Student: Which surface of the target does this antibody Fv cover? The target is an HMA domain-containing protein from Actinomycetes.

Target sequence: MTTTYDVTGMTCAHCVAAVTEELSALDGVTDVTVDLVAGGTSHVTVTGDTSSDAVREAVAEAGYALA

Starting design: VH: QVQLQESGAGLVKPSETLSLTCGVAGGSIRFYYWSWIRQPPGKGLEWIGEIDSDGSTNYNPSLKSRVTISVDTSKSQFSLKLSSVTAADTAVYYCARVVFASDDGGWFQYWGQGTLVTVSS VL: DIQMTQSPSILSASVGDRVTITCRASQSIYNALAWYQQKPGKAPTLVIYDASRLQSGVPSRFSGTESGTEFTLTISSLQPDDFATYYCQQALSLPATFGQGTKLEIK

Structure prediction before any mutation:
Amino acid sequence: MTTTYDVTGMTCAHCVAAVTEELSALDGVTDVTVDLVAGGTSHVTVTGDTSSDAVREAVAEAGYALA
Amino acid sequence: QVQLQESGAGLVKPSETLSLTCGVAGGSIRFYYWSWIRQPPGKGLEWIGEIDSDGSTNYNPSLKSRVTISVDTSKSQFSLKLSSVTAADTAVYYCARVVFASDDGGWFQYWGQGTLVTVSS
Amino acid sequence: DIQMTQSPSILSASVGDRVTITCRASQSIYNALAWYQQKPGKAPTLVIYDASRLQSGVPSRFSGTESGTEFTLTISSLQPDDFATYYCQQALSLPATFGQGTKLEIK
Repeated sequence: MTTTYDVTGMTCAHCVAAVTEELSALDGVTDVTVDLVAGGTSHVTVTGDTSSDAVREAVAEAGYALA
Repeated sequence: QVQLQESGAGLVKPSETLSLTCGVAGGSIRFYYWSWIRQPPGKGLEWIGEIDSDGSTNYNPSLKSRVTISVDTSKSQFSLKLSSVTAADTAVYYCARVVFASDDGGWFQYWGQGTLVTVSS
Repeated sequence: DIQMTQSPSILSASVGDRVTITCRASQSIYNALAWYQQKPGKAPTLVIYDASRLQSGVPSRFSGTESGTEFTLTISSLQPDDFATYYCQQALSLPATFGQGTKLEIK
């Protein structure tokens, strides 16, 4: 199952690395892809069996927010 | 949630080296940058420097010649050494996790509780 | 280095008041600005990032705005827990630099 989330606050490769690590650590996640839009809304695609609440918490842990 | 804890000697003699360790619990030390920040008693905050888990460092130019920051990922720790200390180095020292705002700069998401280091004869 | 100038140095207010604290950057930092709250004997805690976004767990009475190089932290209705020292910090470039602080005291 593949779901794309809108994430705000991401500006650079360091942001992508942190978000990717937090999401990849979630149970059931097998792949994470980030389409970075600096200064706007980035698109984060999560593959696997996880909840939107778990994704929200992981993104917040990295220091950013779901739109 | 990540928790940070500073440790080290609270009293250092002038001209010697201040040495602190920050332990990172409740999360991975990898994939983040980690900073040291200090605050002299009753005064404002000064950024000392940062390190990532690969050992890449950036230091405040005002302190650069005296600062070494290192990381030990197997212990989930990073450390600060500040050489040739004087009374001006008396401060509360904090460790913190960096969230990037740009390619170079960031803000500090989580802070340790701080540890006072006094430089005195 | 980017200098951050904070005002006022001390602000006296009562529970229920609306208060504002201002921070000015010496050059453009876009929205790369954070606000921290620090209580006596404690570490700073992040309140606002990216000039206007609330950190997780921060009450909605806190808000941040920007106009050019001027940034404002607003607390819409002060609570007892809000009396603390507030610092701004530019996050655009190294070294990270902080404002001098604003002490928010009970009137």

Tutor: It covers parts of two helices and their adjoining loops, where glutamates lie among small residues such as alanine and glycine. Every structure and outcome here comes from computational prediction, and none is measured. Numbering runs sequentially along each chain, without an antibody scheme, and each variant is compared with the parent sequence, the best design so far.

Student: What happens with heavy Val99 to Asn plus heavy Phe100 to Lys, in CDR-H3?

Tutor: The pair is predicted to weaken binding. Val99 rests against target Gly63 and Tyr64, while Phe100 lies against target Cys12 and His14 and makes a backbone hydrogen bond to Tyr64. The variant cannot be placed reliably. Losing nonpolar packing is a plausible cause, but neither replacement can be singled out.

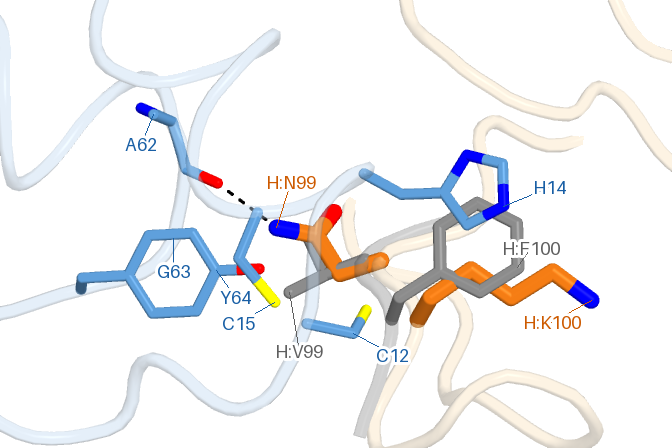
Heavy Val99 to Asn and Phe100 to Lys, with old side chains gray, new ones orange, and target residues including His14 and Tyr64 blue. These views use one predicted model apiece and draw its polar contacts as dashes; a bond that most other predictions lack is treated as absent in the text.

Student: And heavy Val99 to His alone?

Tutor: Predicted affinity decreases. The new arrangement is uncertain, but a larger, polar ring may fit poorly where valine meets target Gly63 and Tyr64.

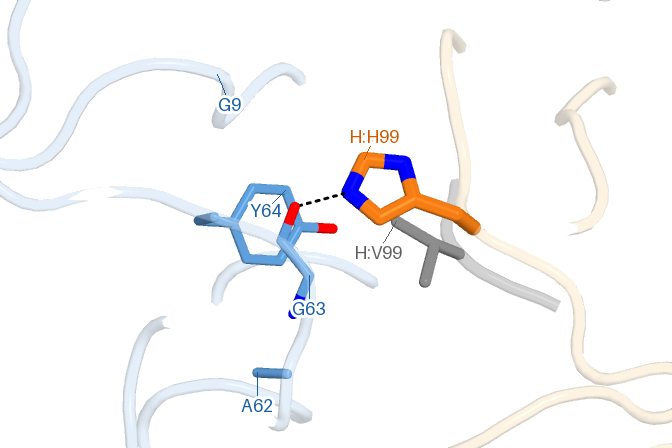
Heavy Val99 to His, near target Gly63 and Tyr64.

Student: What about light Leu92 to Asp, in CDR-L3?

Tutor: Predicted binding is about the same. Neither residue keeps a steady contact with the target, which probably explains why the charge is tolerated. Leucine stays.

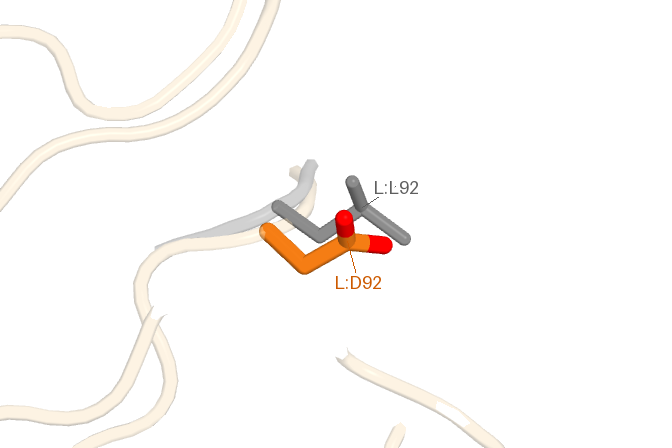
Light Leu92 to Asp, with no target residue close enough to draw.

Student: Suppose heavy Tyr32 to Glu, in CDR-H1, comes with heavy Phe100 to Asp?

Tutor: That variant is a poorer predicted binder. Tyr32 covers target Ala18 and Ala62 and hydrogen-bonds to Glu22, while Phe100 covers target Cys12 and His14. No dependable pose emerges for the variant. Both rings are gone, and the added negative charges may be repelled by the target's glutamates.

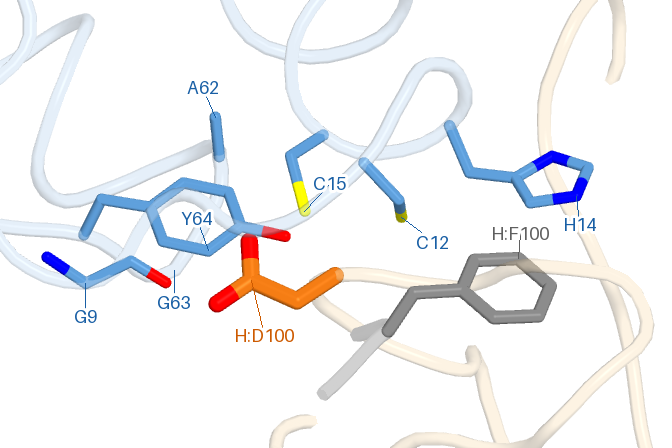
Heavy Phe100 to Asp, laid onto the parent's pose near target Cys12, His14 and Tyr64.

Student: How does light Asp50 to Ser, in CDR-L2, fare?

Tutor: Predicted affinity is essentially unchanged. Aspartate only grazes target Gly9 and serine makes no lasting contact, so little seems to be at stake. The parent sequence is kept.

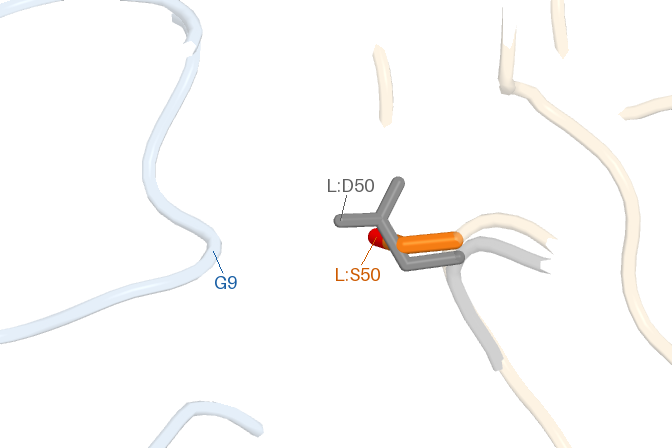
Light Asp50 to Ser, beside target Gly9.

Student: What does heavy Tyr32 to Trp do?

Tutor: It is predicted to weaken binding, and the complex has no trustworthy geometry. Tryptophan is aromatic too, but it is bulkier and lacks tyrosine's hydroxyl, so it may be unable to cover target Ala18 and Ala62 while bonding to Glu22.

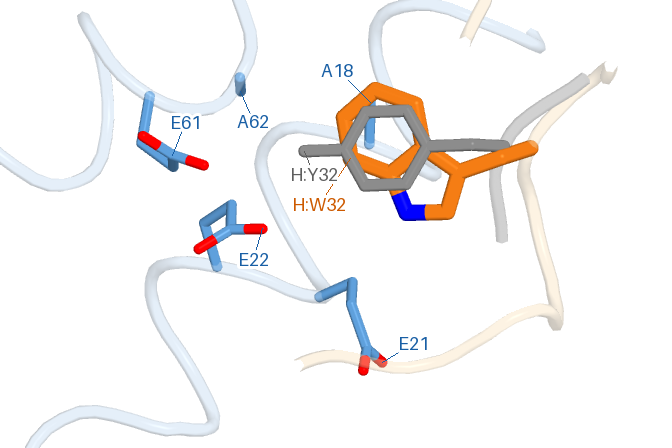
Heavy Tyr32 to Trp, among target Ala18, Glu22 and Ala62.

Student: And heavy Arg97 to Gln, in CDR-H3?

Tutor: Predicted affinity falls. Arginine forms a salt bridge with target Glu61 and a hydrogen bond to its backbone. Glutamine's placement is unresolved, but it is neutral and shorter, so it cannot supply the charge and may not reach that backbone.

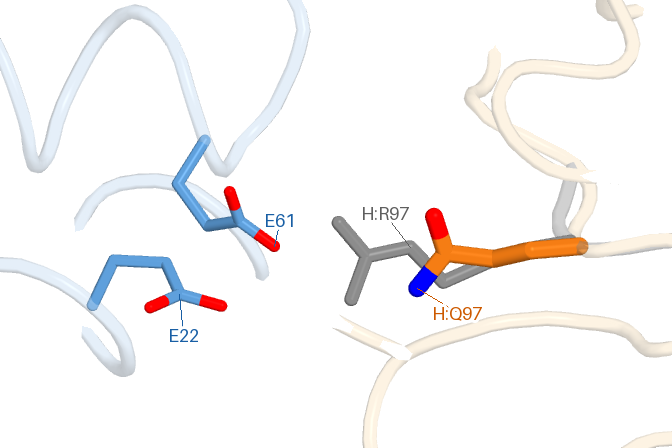
Heavy Arg97 to Gln, with target Glu22 and Glu61.

Student: What about heavy Phe31 to Val, in CDR-H1, with heavy Gln109 to Leu, in CDR-H3?

Tutor: Together they are predicted to strengthen binding, and both enter the parent sequence. Phe31 touches target Glu21, whereas the smaller valine fits against both Ala17 and Glu21. Leu109 gives up glutamine's hydrogen bond to the target Glu61 backbone and only brushes Ala60 and Gly63.

Elsewhere, heavy Ser28 gains packing and a hydrogen bond with target Glu21, and heavy Val2 gains a backbone hydrogen bond to target Glu61, although heavy Arg97 loses its salt bridge. The interface seems to resettle, and this variant alone cannot apportion the credit.

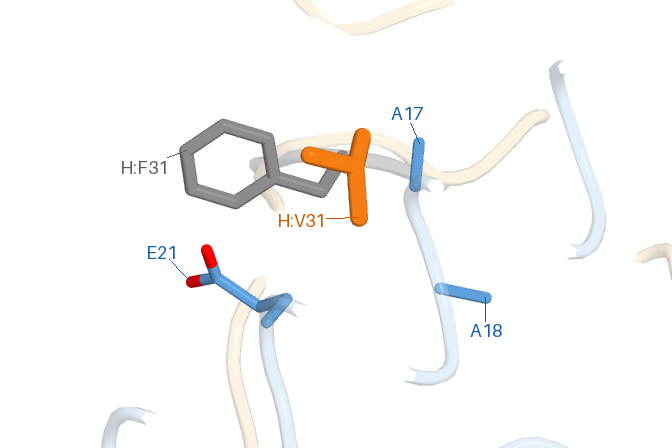
Heavy Phe31 to Val, beside target Ala17, Ala18 and Glu21.

Student: What if we apply heavy Val31 to Phe, keeping Leu109?

Tutor: The reversal gives a poorer predicted binder. Phenylalanine still meets target Glu21 but leaves Ala17, and heavy Ser28 loses its hold on Glu21. So valine itself contributes, perhaps because a compact side chain lets the loop settle against the helix. Val31 stays.

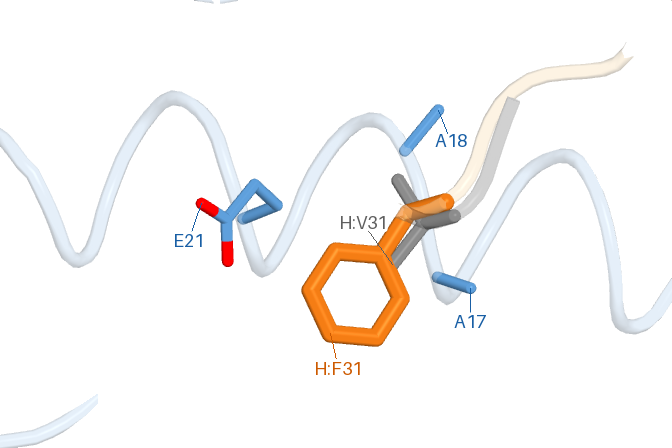
Heavy Val31 to Phe, beside target Ala17, Ala18 and Glu21.

Student: And heavy Ser102 to Val, in CDR-H3?

Tutor: There is no appreciable change in predicted binding. Either side chain merely skims target Thr11 and Cys12, so the extra nonpolar surface apparently finds little to cover. Serine remains.

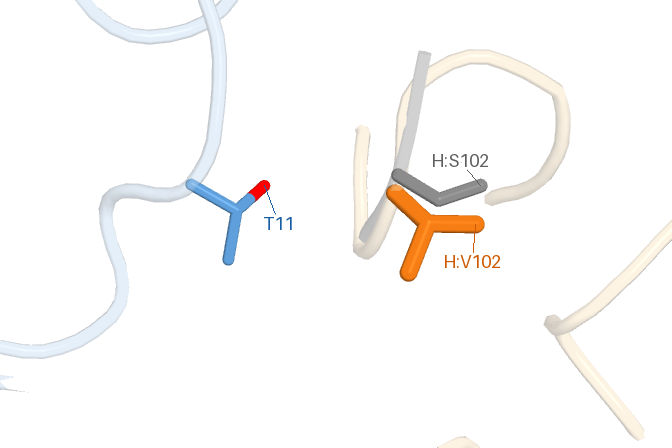
Heavy Ser102 to Val, near target Thr11.

Student: What comes of heavy Tyr110 to Phe, at the end of that loop?

Tutor: Predicted affinity increases, and the replacement is carried forward. Tyrosine both lies against target Glu61 and hydrogen-bonds to it, while phenylalanine keeps only the packing. The contacts do not explain the gain, though in general an exposed hydrogen bond can be worth little because water competes for it.

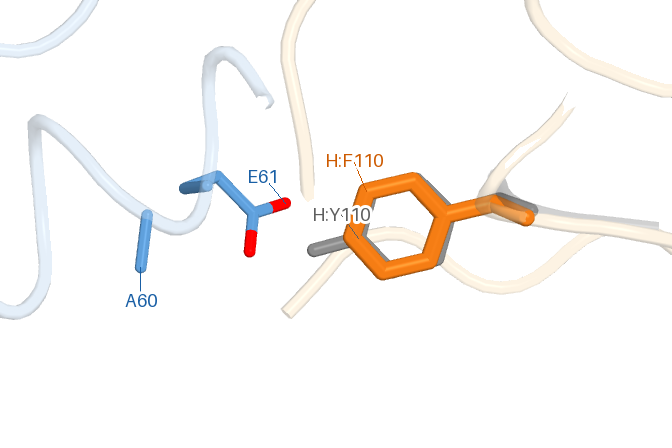
Heavy Tyr110 to Phe, with target Ala60 and Glu61.

Student: How about heavy Tyr32 to Arg?

Tutor: It is predicted to weaken binding greatly. In this parent sequence, tyrosine sits on target Ala18 and bonds to Glu22, and the arginine variant has no credible placement. A positive charge might seem suited to the glutamates, but a long, flexible chain probably cannot reproduce the ring's fit.

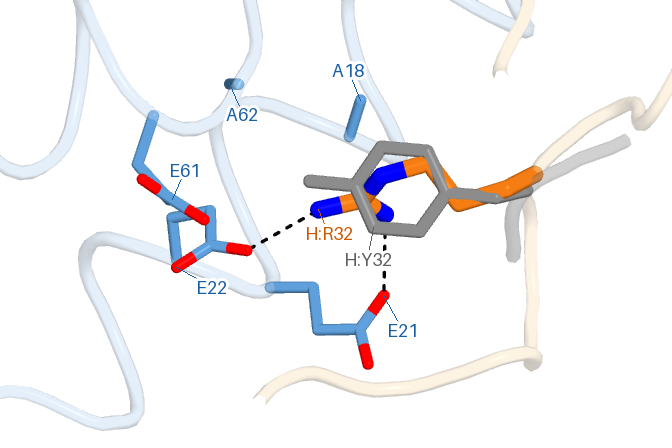
Heavy Tyr32 to Arg, among target Ala18, Glu21, Glu22 and Glu61.

Student: And heavy Tyr32 to Ile?

Tutor: Predicted affinity drops sharply, again without a reliable pose. Isoleucine is nonpolar, but its branched side chain offers neither a flat face for target Ala18 nor a hydrogen bond for Glu22. Taken together, the variants here suggest that tyrosine's combination of shape and hydroxyl matters.

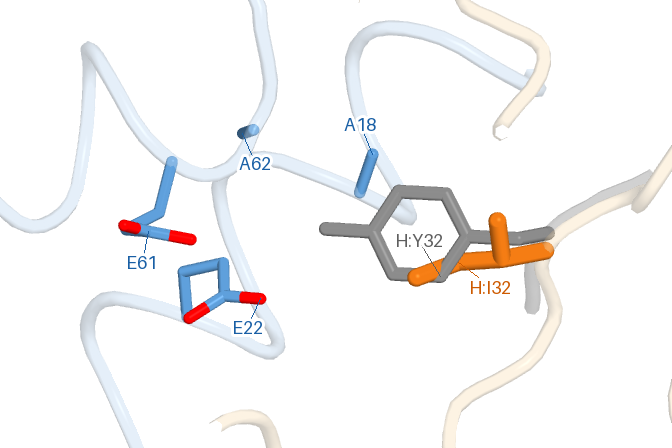
Heavy Tyr32 to Ile, near target Ala18, Glu22 and Ala62.

Student: What about heavy Val31 to Phe together with heavy Asp103 to Met, in CDR-H3?

Tutor: This is a much poorer predicted binder. Position 31 again loses target Ala17, while methionine, like aspartate, hardly reaches target Cys12 and His14. Heavy Phe100 also loses its backbone hydrogen bond to target Tyr64. Phe31 is unfavorable alone in an earlier parent sequence, but methionine's share is not isolated.

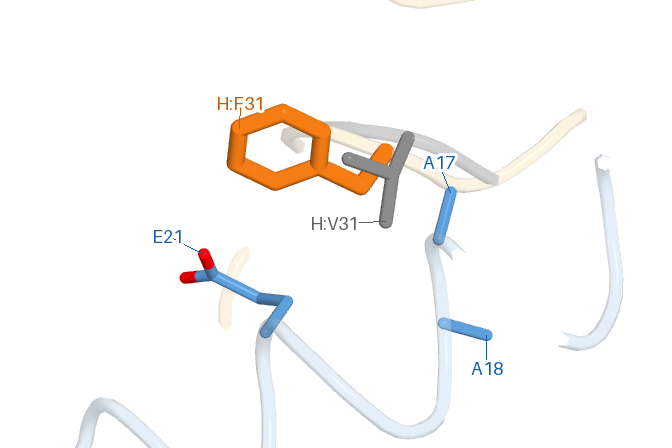
Heavy Val31 to Phe, with target Ala17, Ala18 and Glu21.

Student: What does light Tyr49 to Trp, in the framework, do?

Tutor: It is predicted to strengthen binding, and it joins the parent sequence. Tyrosine has only a glancing contact with target Ala65, whereas tryptophan spreads across Gly9, Tyr64 and Ala65. Light Arg53 also gains a hydrogen bond to target Thr8. The larger ring plausibly fills a gap between the light chain and these target loops.

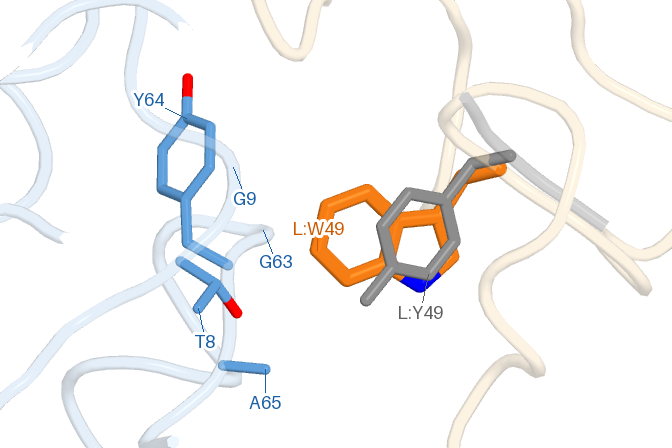
Light Tyr49 to Trp, with target Thr8, Gly9, Tyr64 and Ala65.

Student: And heavy Val99 to Glu with heavy Leu109 to Phe?

Tutor: Predicted affinity decreases steeply, so neither is kept. Phe109 rests on target Gly63, which leucine only brushes, but Glu99 trades valine's packing for faint contact with target Ala62, Gly63 and Tyr64. Heavy Phe100 loses its backbone bond to target Tyr64, and light Trp49 its packing with target Ala65. A cost for polarity at heavy position 99 would fit the asparagine and histidine variants too, though this pair's effects cannot be separated.

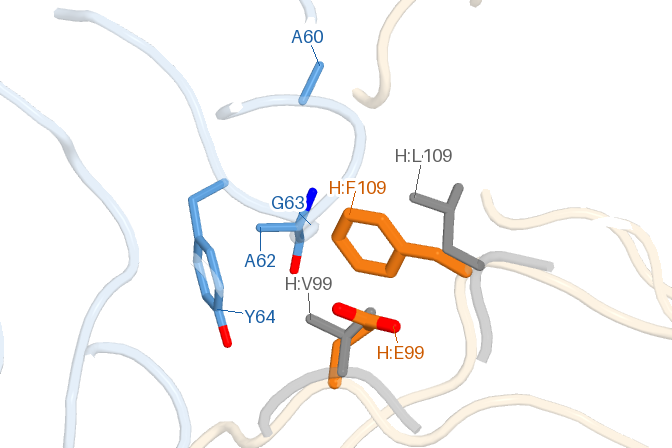
Heavy Val99 to Glu and Leu109 to Phe, near target Ala60, Ala62, Gly63 and Tyr64.

Student: Which design comes out best overall?

Tutor: The one carrying heavy Phe31 to Val, Gln109 to Leu and Tyr110 to Phe, plus light Tyr49 to Trp. It is a far better predicted binder than the start, with moderate confidence in its modelled interface.

Final design: VH: QVQLQESGAGLVKPSETLSLTCGVAGGSIRVYYWSWIRQPPGKGLEWIGEIDSDGSTNYNPSLKSRVTISVDTSKSQFSLKLSSVTAADTAVYYCARVVFASDDGGWFLFWGQGTLVTVSS VL: DIQMTQSPSILSASVGDRVTITCRASQSIYNALAWYQQKPGKAPTLVIWDASRLQSGVPSRFSGTESGTEFTLTISSLQPDDFATYYCQQALSLPATFGQGTKLEIK

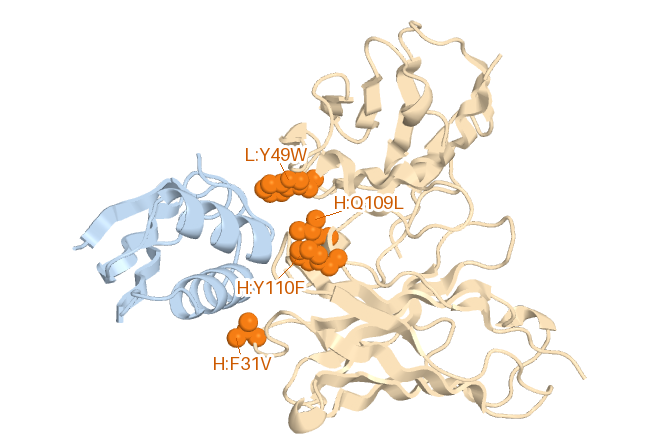
The whole final complex, with the target pale blue, the binder pale orange and the side chains that differ from the start as orange spheres.

Student: So what does this target want from a binder?

Tutor: Along the target helix bearing Ala17 to Glu22, the predictions favor a compact nonpolar residue at heavy 31 and tyrosine at heavy 32, with heavy Ser28 and Arg30 as polar partners for target Glu21. Around target Glu61, they favor heavy Arg97, which reaches the backbone, and a plain aromatic ring at heavy 110.

Near target Tyr64, they favor small, nonpolar heavy Val99 and a broad ring at light 49. The best model also keeps heavy Tyr33 and Phe100 against target His14, with backbone hydrogen bonds from heavy Phe100 to target Tyr64 and from heavy Ala101 to target Thr11.

They argue against a bulky ring at heavy 31, replacing heavy Tyr32 or Arg97, and polar or charged side chains at heavy 99 and 100, although position 100 changes only in paired replacements. The replacements at light 50, light 92 and heavy 102, on or beyond the interface's rim, make little predicted difference.